Biochemist: What surface does this antibody Fv cover on its target, a DUF3303 domain-containing protein from an unclassified Synechococcus?

Target: MRFAIKWTWPADADAAYCKAHQEVLVGYIKNGCPSDKSDGFEVLERIHFPLKGGIQFVEAINAAKVYKYLDPWFRKWAVNVEVLTALSDEELVSYEESISP

Starting Fv: VH: EVQLQQPGPVLVKPGASVRMSCKASGYTFTKYSINWVKQSHGKSLEWIGIIITEVGWTKYNQKFKGKATLTVDTSSSTAYMELNSLTSEDSAVYYCTRLDMDINIIDYKDYWGQGTSVTVSS VL: DVVLTQTPLSLPVNIGDQASISCKSTKSLLENDGMSLVDWYLQKPGQSPQLLIYLDEFRFSGVPDRFSGSGSGTDFTLKISRVEAEDLGVYYCFQALEGYTFGSGTKLEIK

The predicted pose of the binder on its target:
Amino acid sequence: MRFAIKWTWPADADAAYCKAHQEVLVGYIKNGCPSDKSDGFEVLERIHFPLKGGIQFVEAINAAKVYKYLDPWFRKWAVNVEVLTALSDEELVSYEESISP
Amino acid sequence: EVQLQQPGPVLVKPGASVRMSCKASGYTFTKYSINWVKQSHGKSLEWIGIIITEVGWTKYNQKFKGKATLTVDTSSSTAYMELNSLTSEDSAVYYCTRLDMDINIIDYKDYWGQGTSVTVSS
Amino acid sequence: DVVLTQTPLSLPVNIGDQASISCKSTKSLLENDGMSLVDWYLQKPGQSPQLLIYLDEFRFSGVPDRFSGSGSGTDFTLKISRVEAEDLGVYYCFQALEGYTFGSGTKLEIK
């Protein structure tokens, strides 16, 4: 299953928070994104929105694997997270055809 | 061995303040946040707040804003909580805990201090 | 704020019984898929809380497989297939999605 993960910093994040979070994120990326691939989970693409947050597209066997990936970020950094089921063009067409009479 | 050491029971007067410590050992203190939790006798656990130890950023349960102040001293790997304007309703056990994990190494262990019992004398 | 209400408040059991503990939130913790961020803690008498289940279904390291968690939307369940004496104490659910809240607690005790 494919998911989109949208995240933002907390509304009351200050400059020290933002700097520390960004340094950890940069370090994670330079360290080869060690949690981006695991059993039944893979990050397909990550896009950063400077000073706001980011969006990631992931493939996972279920939502539980998605939340296991997010948990370290969510618990420590209190980031706002939204997890959405994501369909490709082909998947959207297949879905619509399956429910049409 | 990860440990969070908290002081033993304290007795304080109404209207006073108390500052309790949470000394961390066995891990890199600045990699993890510290949470504080209140447990009154006969009642459930209440989350007080979180402090990001590297930078001192805090988030509080609205119920405890103005009551609790969270700080850290990174040089001694120690977190602190100060409770002000104490009343009998503040008599409780206060835990410090590490509920988060390292994003580079998934380690799903939580660690709790043994708790500090605060009794506000009447 | 999200409130977590547990039922029953007290659950008397015999050793070897099945036990089932319910946790219900005032707000859906997941709008789109029924997956949740509910953790389960056990507080044994005279001890600090200890994690049993995280993210609804994952057993913490060293937790016996007789513990299982499930849930969706606003309803979460912890099950113990065969209660042992070491399982006695107070069970709390916990969520971290919207603020940080603990459930009301369920005491597992001998009949």

Structural biologist: A mostly helical one, where aromatic Y17, Y28, Y67, W73, F74 and W77 mix with charged K68, D71, R75 and K76. Numbering is sequential along each chain, and residues without a heavy-chain or light-chain label are the target's. The structures and changes in binding are all predictions, not measurements.

Biochemist: Would a mutant with heavy-chain N104D and Y108G plus light-chain L30V bind better or worse than the start?

Structural biologist: Worse; predicted binding drops. Originally, heavy-chain N104 rests on P34, heavy-chain Y108 grazes D71, and light-chain L30 lies against Y67. The mutant has no reliable modelled placement, so the cause is unclear.

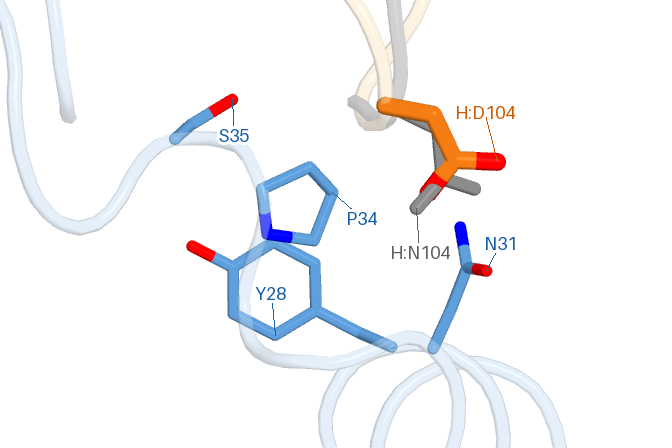
Heavy-chain N104D near Y28, N31, P34 and S35, with the old side chain gray, the new one orange and target residues blue. In every panel, a dashed line is a polar contact in that particular model; the discussion ignores those that don't recur across predictions.

Biochemist: Does heavy-chain W57L with light-chain Y54Q and F94Y gain or lose affinity?

Structural biologist: It loses a great deal of predicted affinity, and its pose is uncertain. Heavy-chain W57 covers P10, D12, Y17 and A78 and hydrogen-bonds to the D12 backbone, while the two light-chain residues only brush the target. Leucine offers neither the broad ring nor its hydrogen-bond donor, which may contribute.

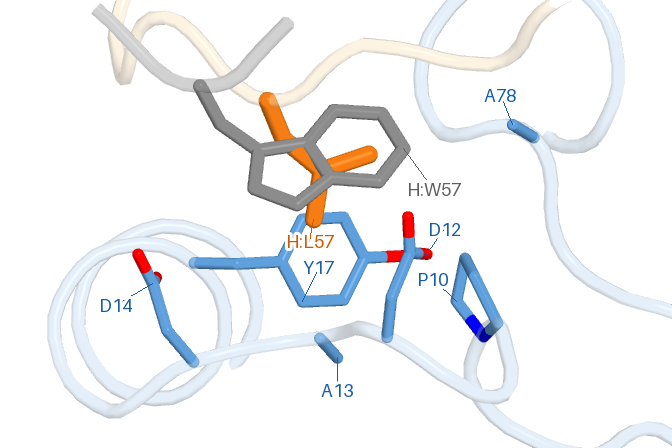
Heavy-chain W57L near P10, D12, Y17 and A78.

Biochemist: Does binding get better or worse with light-chain Y100L?

Structural biologist: Better, most likely, by the prediction, making this the best design so far. The tyrosine skims F74 and R75, and the leucine makes no lasting contact. Elsewhere, heavy-chain I50 and I52 gain K76 and light-chain N32 gains L84, though some packing on Y67 and D71 goes. Removing the ring may let the Fv settle differently.

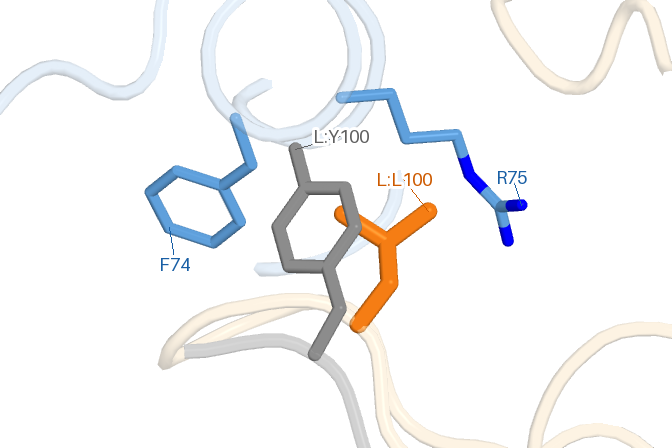
Light-chain Y100L near F74 and R75.

Biochemist: On that background, is heavy-chain I103T with light-chain D56E and F58V a gain or a loss?

Structural biologist: Seemingly a large loss, as computed. Heavy-chain I103 sits among V24, Y28, P72 and W73, light-chain F58 leans on K68, and light-chain D56 has no steady partner. Polar threonine probably suits that hydrophobic cluster poorly, but there is no dependable pose to check.

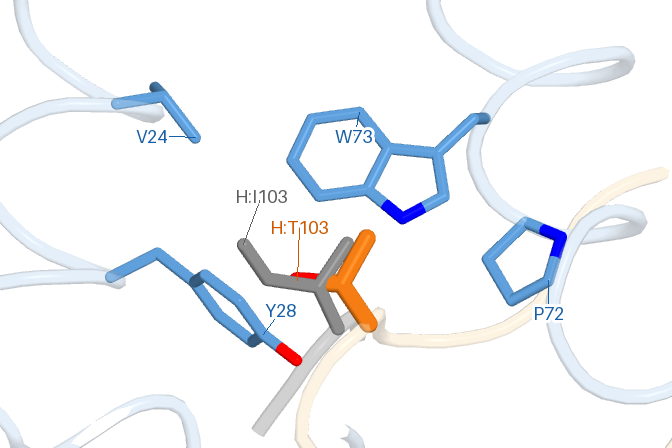
Heavy-chain I103T near V24, Y28, P72 and W73.

Biochemist: Should I prioritize heavy-chain V55S with light-chain M35Q and A96V?

Structural biologist: No; predicted binding falls sharply. The positions keep their respective partners, A16, A63 and R75. Light-chain N32 loses L84, but other packing appears, so the contacts don't explain the drop.

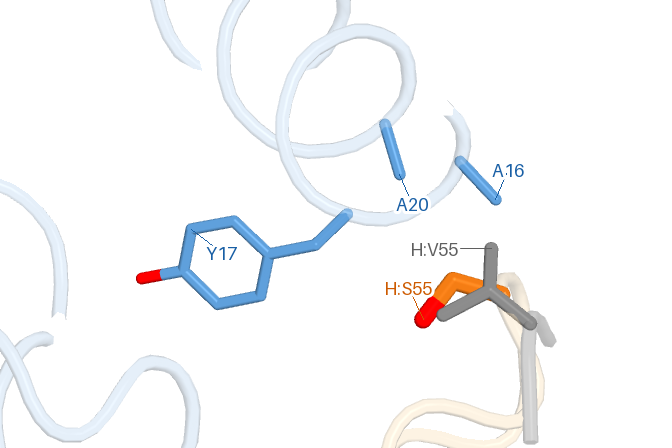
Heavy-chain V55S near A16, Y17 and A20.

Biochemist: If I order heavy-chain I52M with light-chain M35V and D56W, should I expect better or worse binding?

Structural biologist: Expect far worse. The light-chain valine adds A64 and Y67, and the tryptophan reaches A64. However, heavy-chain positions 50 and 52 both lose K76, light-chain N32 loses L84, and light-chain L97 loses Y67. The new packing apparently fails to compensate.

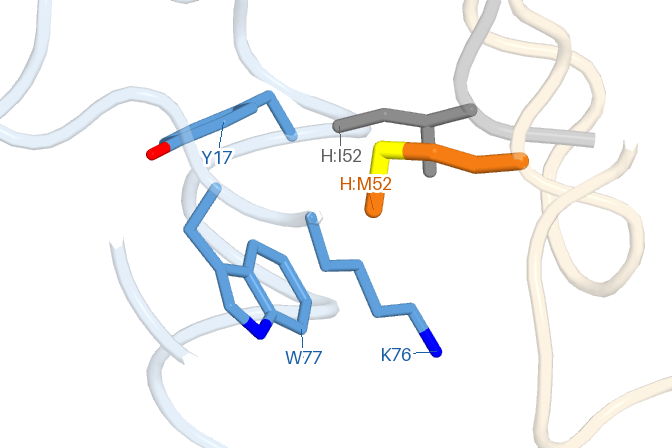
Heavy-chain I52M near Y17, K76 and W77.

Biochemist: Do heavy-chain I52V, W57T and Y108E together gain or lose affinity?

Structural biologist: They lose heavily in the prediction, leaving no trustworthy pose. Beforehand, heavy-chain I52 and W57 share Y17, and heavy-chain Y108 lies on R75. All three side chains shrink, plausibly stripping away useful packing.

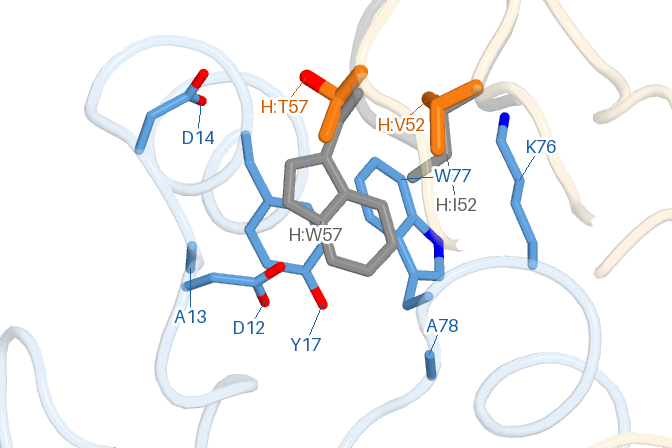
Heavy-chain W57T and I52V, laid onto the earlier design's pose, near D12, Y17, K76 and W77.

Biochemist: Which way does binding go with heavy-chain M101R and N104Y plus light-chain N32D?

Structural biologist: Most likely up, as modelled, and all three carry forward. Heavy-chain N104 only skirts Y28, N31 and P34, whereas tyrosine packs against them and hydrogen-bonds to N31 and the Y28 backbone. Light-chain position 32 moves its hydrogen bond from the V83 backbone to that of T85. Heavy-chain R101 keeps P72 and adds R75, despite their like charges. No single substitution can take the credit.

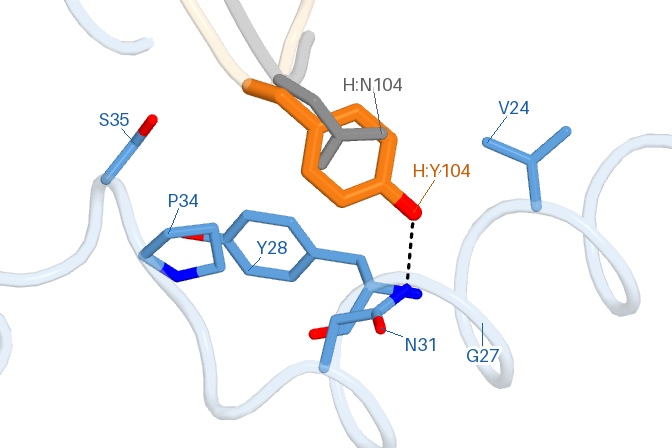
Heavy-chain N104Y near Y28, N31 and P34.

Biochemist: Are heavy-chain V55A and I106L with light-chain M35Q a gain or a loss?

Structural biologist: Seemingly a gain in predicted binding, giving a new best design so far. Heavy-chain A55 still meets A16, heavy-chain L106 only grazes K68 where isoleucine packs on it, and light-chain Q35 leaves A63. The benefit may be indirect: heavy-chain E54 trades an unfavorable approach to E23 for a salt bridge with K76.

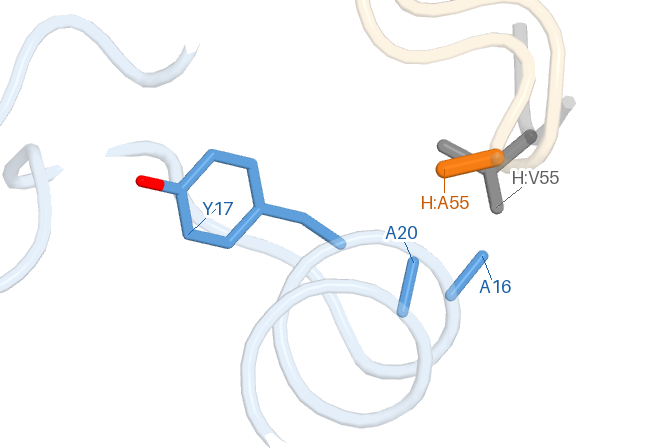
Heavy-chain V55A near A16, Y17 and A20.

Biochemist: Should I prioritize heavy-chain R101S and Y104D with light-chain L30V?

Structural biologist: No; computed binding falls. Heavy-chain S101 scarcely reaches P72 and loses R75. Heavy-chain D104 keeps P34 and makes a backbone hydrogen bond with S35, but gives up Y28 and N31. Light-chain V30 loses A63 and V83. These shorter side chains probably leave too much surface uncovered.

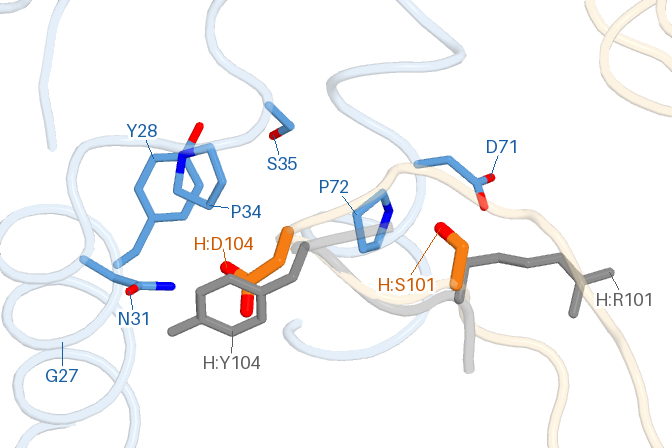
Heavy-chain Y104D and R101S near Y28, N31, P34, D71 and P72.

Biochemist: Would light-chain L30F and F94N bind better or worse than the best design so far?

Structural biologist: Better; predicted binding improves, and both are kept. Light-chain F30 retains A63 and V83 and extends to F3 and V66, a nonpolar patch well suited to a phenyl ring. Light-chain position 94 just brushes R75 either way. The ring is the likelier explanation, though the two substitutions come together.

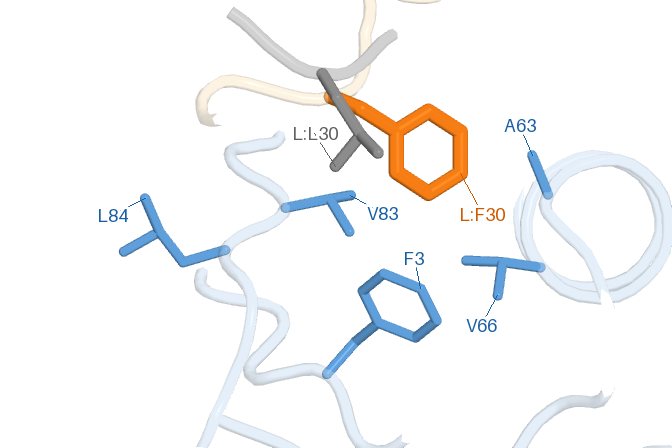
Light-chain L30F near F3, A63, V66 and V83.

Biochemist: Does light-chain F30Y gain or lose affinity?

Structural biologist: It loses predicted affinity. Tyrosine leaves F3, A63, V66 and V83 and lies on Y67 instead, while light-chain L29 loses Y67 and V81. Only a hydroxyl is added, so I infer that this patch resists burying a polar group.

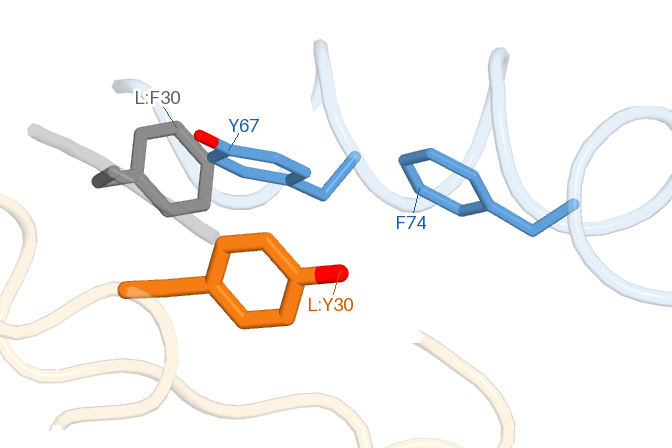
Light-chain F30Y, with the old binder laid onto the new pose, near Y67 and F74.

Biochemist: Does binding get better or worse with heavy-chain S33T and R101V?

Structural biologist: Most likely far worse, as computed. Heavy-chain V101 keeps P72 but loses D71 and R75. Heavy-chain T33 presses more closely on K76, while heavy-chain I50, E54 and D100 all lose that lysine, salt bridge included. Either disturbance could matter.

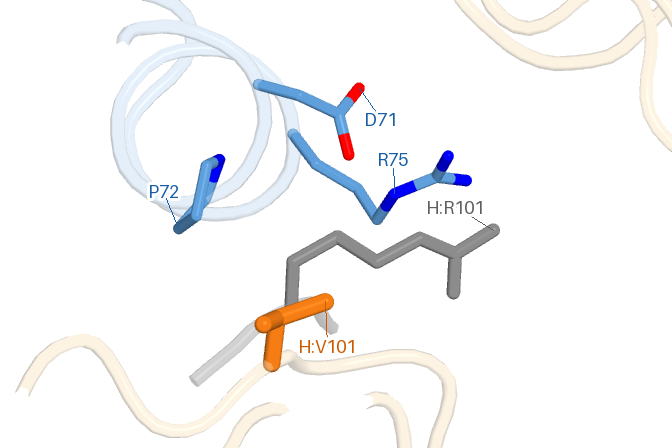
Heavy-chain R101V near D71, P72 and R75.

Biochemist: Is heavy-chain L106P a gain or a loss?

Structural biologist: Seemingly neither; the prediction is a wash, so leucine stays. Leucine touches S35, K68, Y69 and P72, and proline only K68. Those extra contacts apparently matter little, or gains elsewhere offset them, such as heavy-chain Y104 bonding to the Y28 backbone.

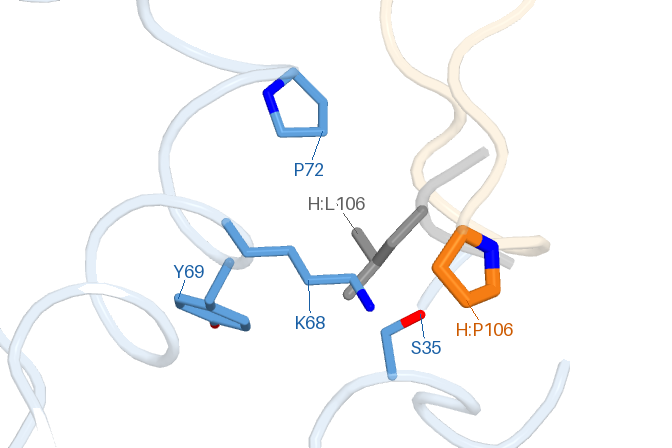
Heavy-chain L106P near S35, K68, Y69 and P72.

Biochemist: Do heavy-chain S33Q and L106T with light-chain A96W deserve priority?

Structural biologist: No; modelled binding falls steeply. Light-chain W96 trades R75 for F74, A78 and a hydrogen bond to Y67, and heavy-chain T106 disengages. Heavy-chain Q33 bonds to the K76 backbone, but heavy-chain I50, I52 and E54 lose their hold on that lysine. The new contacts may displace more valuable ones.

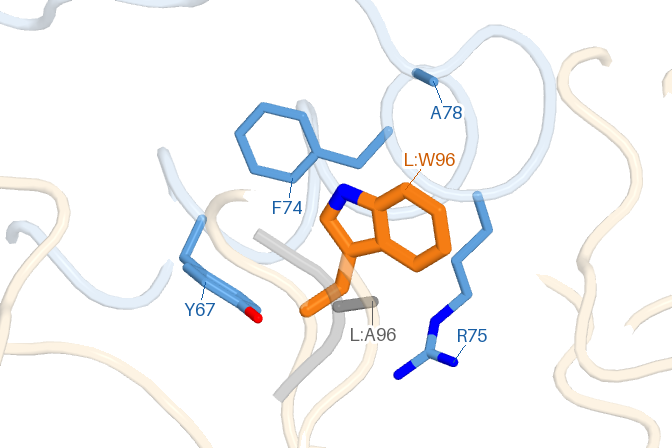
Light-chain A96W near Y67, F74, R75 and A78.

Biochemist: Would heavy-chain Y104T with light-chain S36V bind better or worse?

Structural biologist: Worse; predicted binding drops. Threonine keeps P34 but loses Y28, N31 and the hydrogen bond to S35, and the K76 salt bridge also goes. Light-chain position 36 hardly meets Y67 in either form, so I suspect the missing ring.

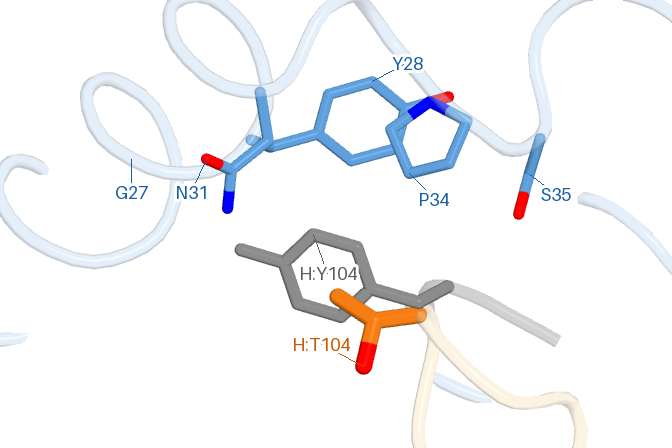
Heavy-chain Y104T near Y28, N31, P34 and S35.

Biochemist: Do heavy-chain K31R and L106Q gain or lose affinity?

Structural biologist: Neither gain nor loss is predicted, so they aren't kept. Heavy-chain position 31 bonds to K76 through its backbone, which arginine preserves. Glutamine, like proline, retains only K68, again suggesting that heavy-chain position 106 has some latitude.

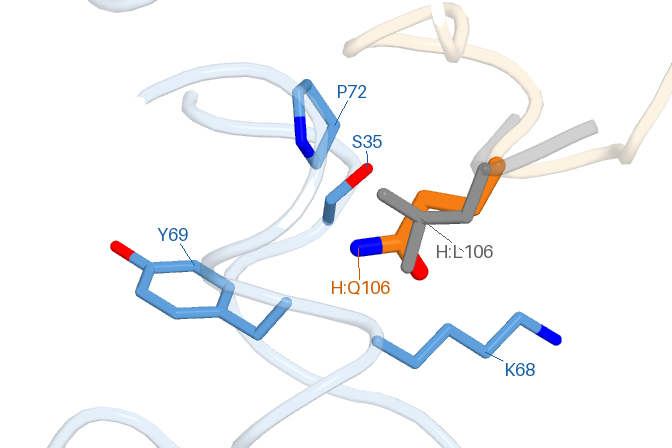
Heavy-chain L106Q near S35, K68, Y69 and P72.

Biochemist: Which way does binding go with heavy-chain I52V and K59L plus light-chain N94T?

Structural biologist: Far down, most likely, by the prediction. Heavy-chain V52 keeps K76 and W77 but no longer reaches Y17. The other two positions have only glancing contacts to begin with, on A78 and R75. Losing Y17 may contribute, though the contacts hardly account for so large a fall.

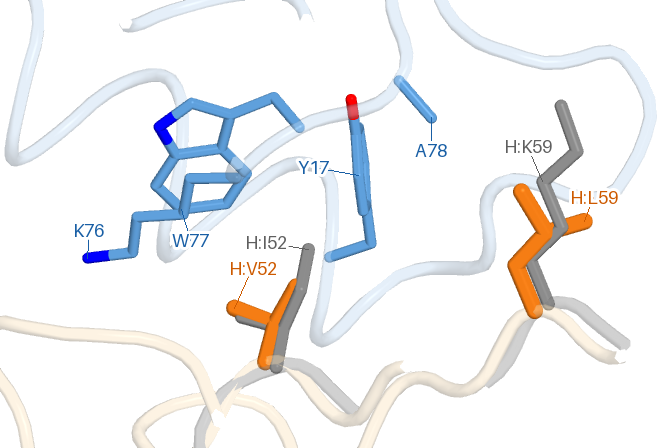
Heavy-chain I52V and K59L near Y17, K76, W77 and A78.

Biochemist: Which design comes out best overall?

Structural biologist: The one carrying heavy-chain V55A, M101R, N104Y and I106L with light-chain L30F, N32D, M35Q, F94N and Y100L. It is predicted to bind far better than the start, with a confidently modelled interface.

Its sequence: VH: EVQLQQPGPVLVKPGASVRMSCKASGYTFTKYSINWVKQSHGKSLEWIGIIITEAGWTKYNQKFKGKATLTVDTSSSTAYMELNSLTSEDSAVYYCTRLDRDIYILDYKDYWGQGTSVTVSS VL: DVVLTQTPLSLPVNIGDQASISCKSTKSLFEDDGQSLVDWYLQKPGQSPQLLIYLDEFRFSGVPDRFSGSGSGTDFTLKISRVEAEDLGVYYCNQALEGLTFGSGTKLEIK

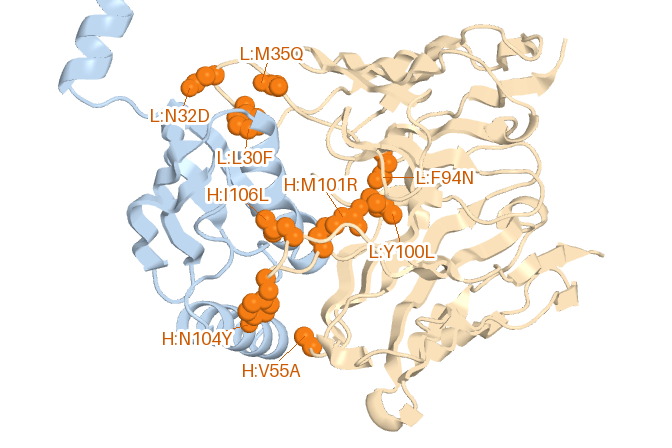
The whole final complex, target pale blue and binder pale orange, with side chains that differ from the start as orange spheres.

Biochemist: So what does this target want from a binder?

Structural biologist: The predictions favor aromatic rings on three patches: heavy-chain W57 across P10, D12, Y17 and A78, heavy-chain Y104 against Y28, N31 and P34, and light-chain F30 on F3, A63, V66 and V83. They also favor keeping hydrophobic heavy-chain I52 on Y17 and W77, and heavy-chain I103 on Y28, P72 and W73. The preferred design holds K76 with heavy-chain I50, I52 and acidic E54, pairs R75 with light-chain D39, and hydrogen-bonds to the V83 and T85 backbones through light-chain E31 and D32.

They argue against shrinking those anchors, adding a hydroxyl to light-chain F30, or disturbing the contacts around K76, as both mutants that enlarge heavy-chain S33 do. Leucine is preferred to tyrosine at light-chain position 100, and heavy-chain position 106 tolerates some variety. Most substitutions come in groups, so the firmest single preferences are light-chain L100 over tyrosine and light-chain F30 over tyrosine.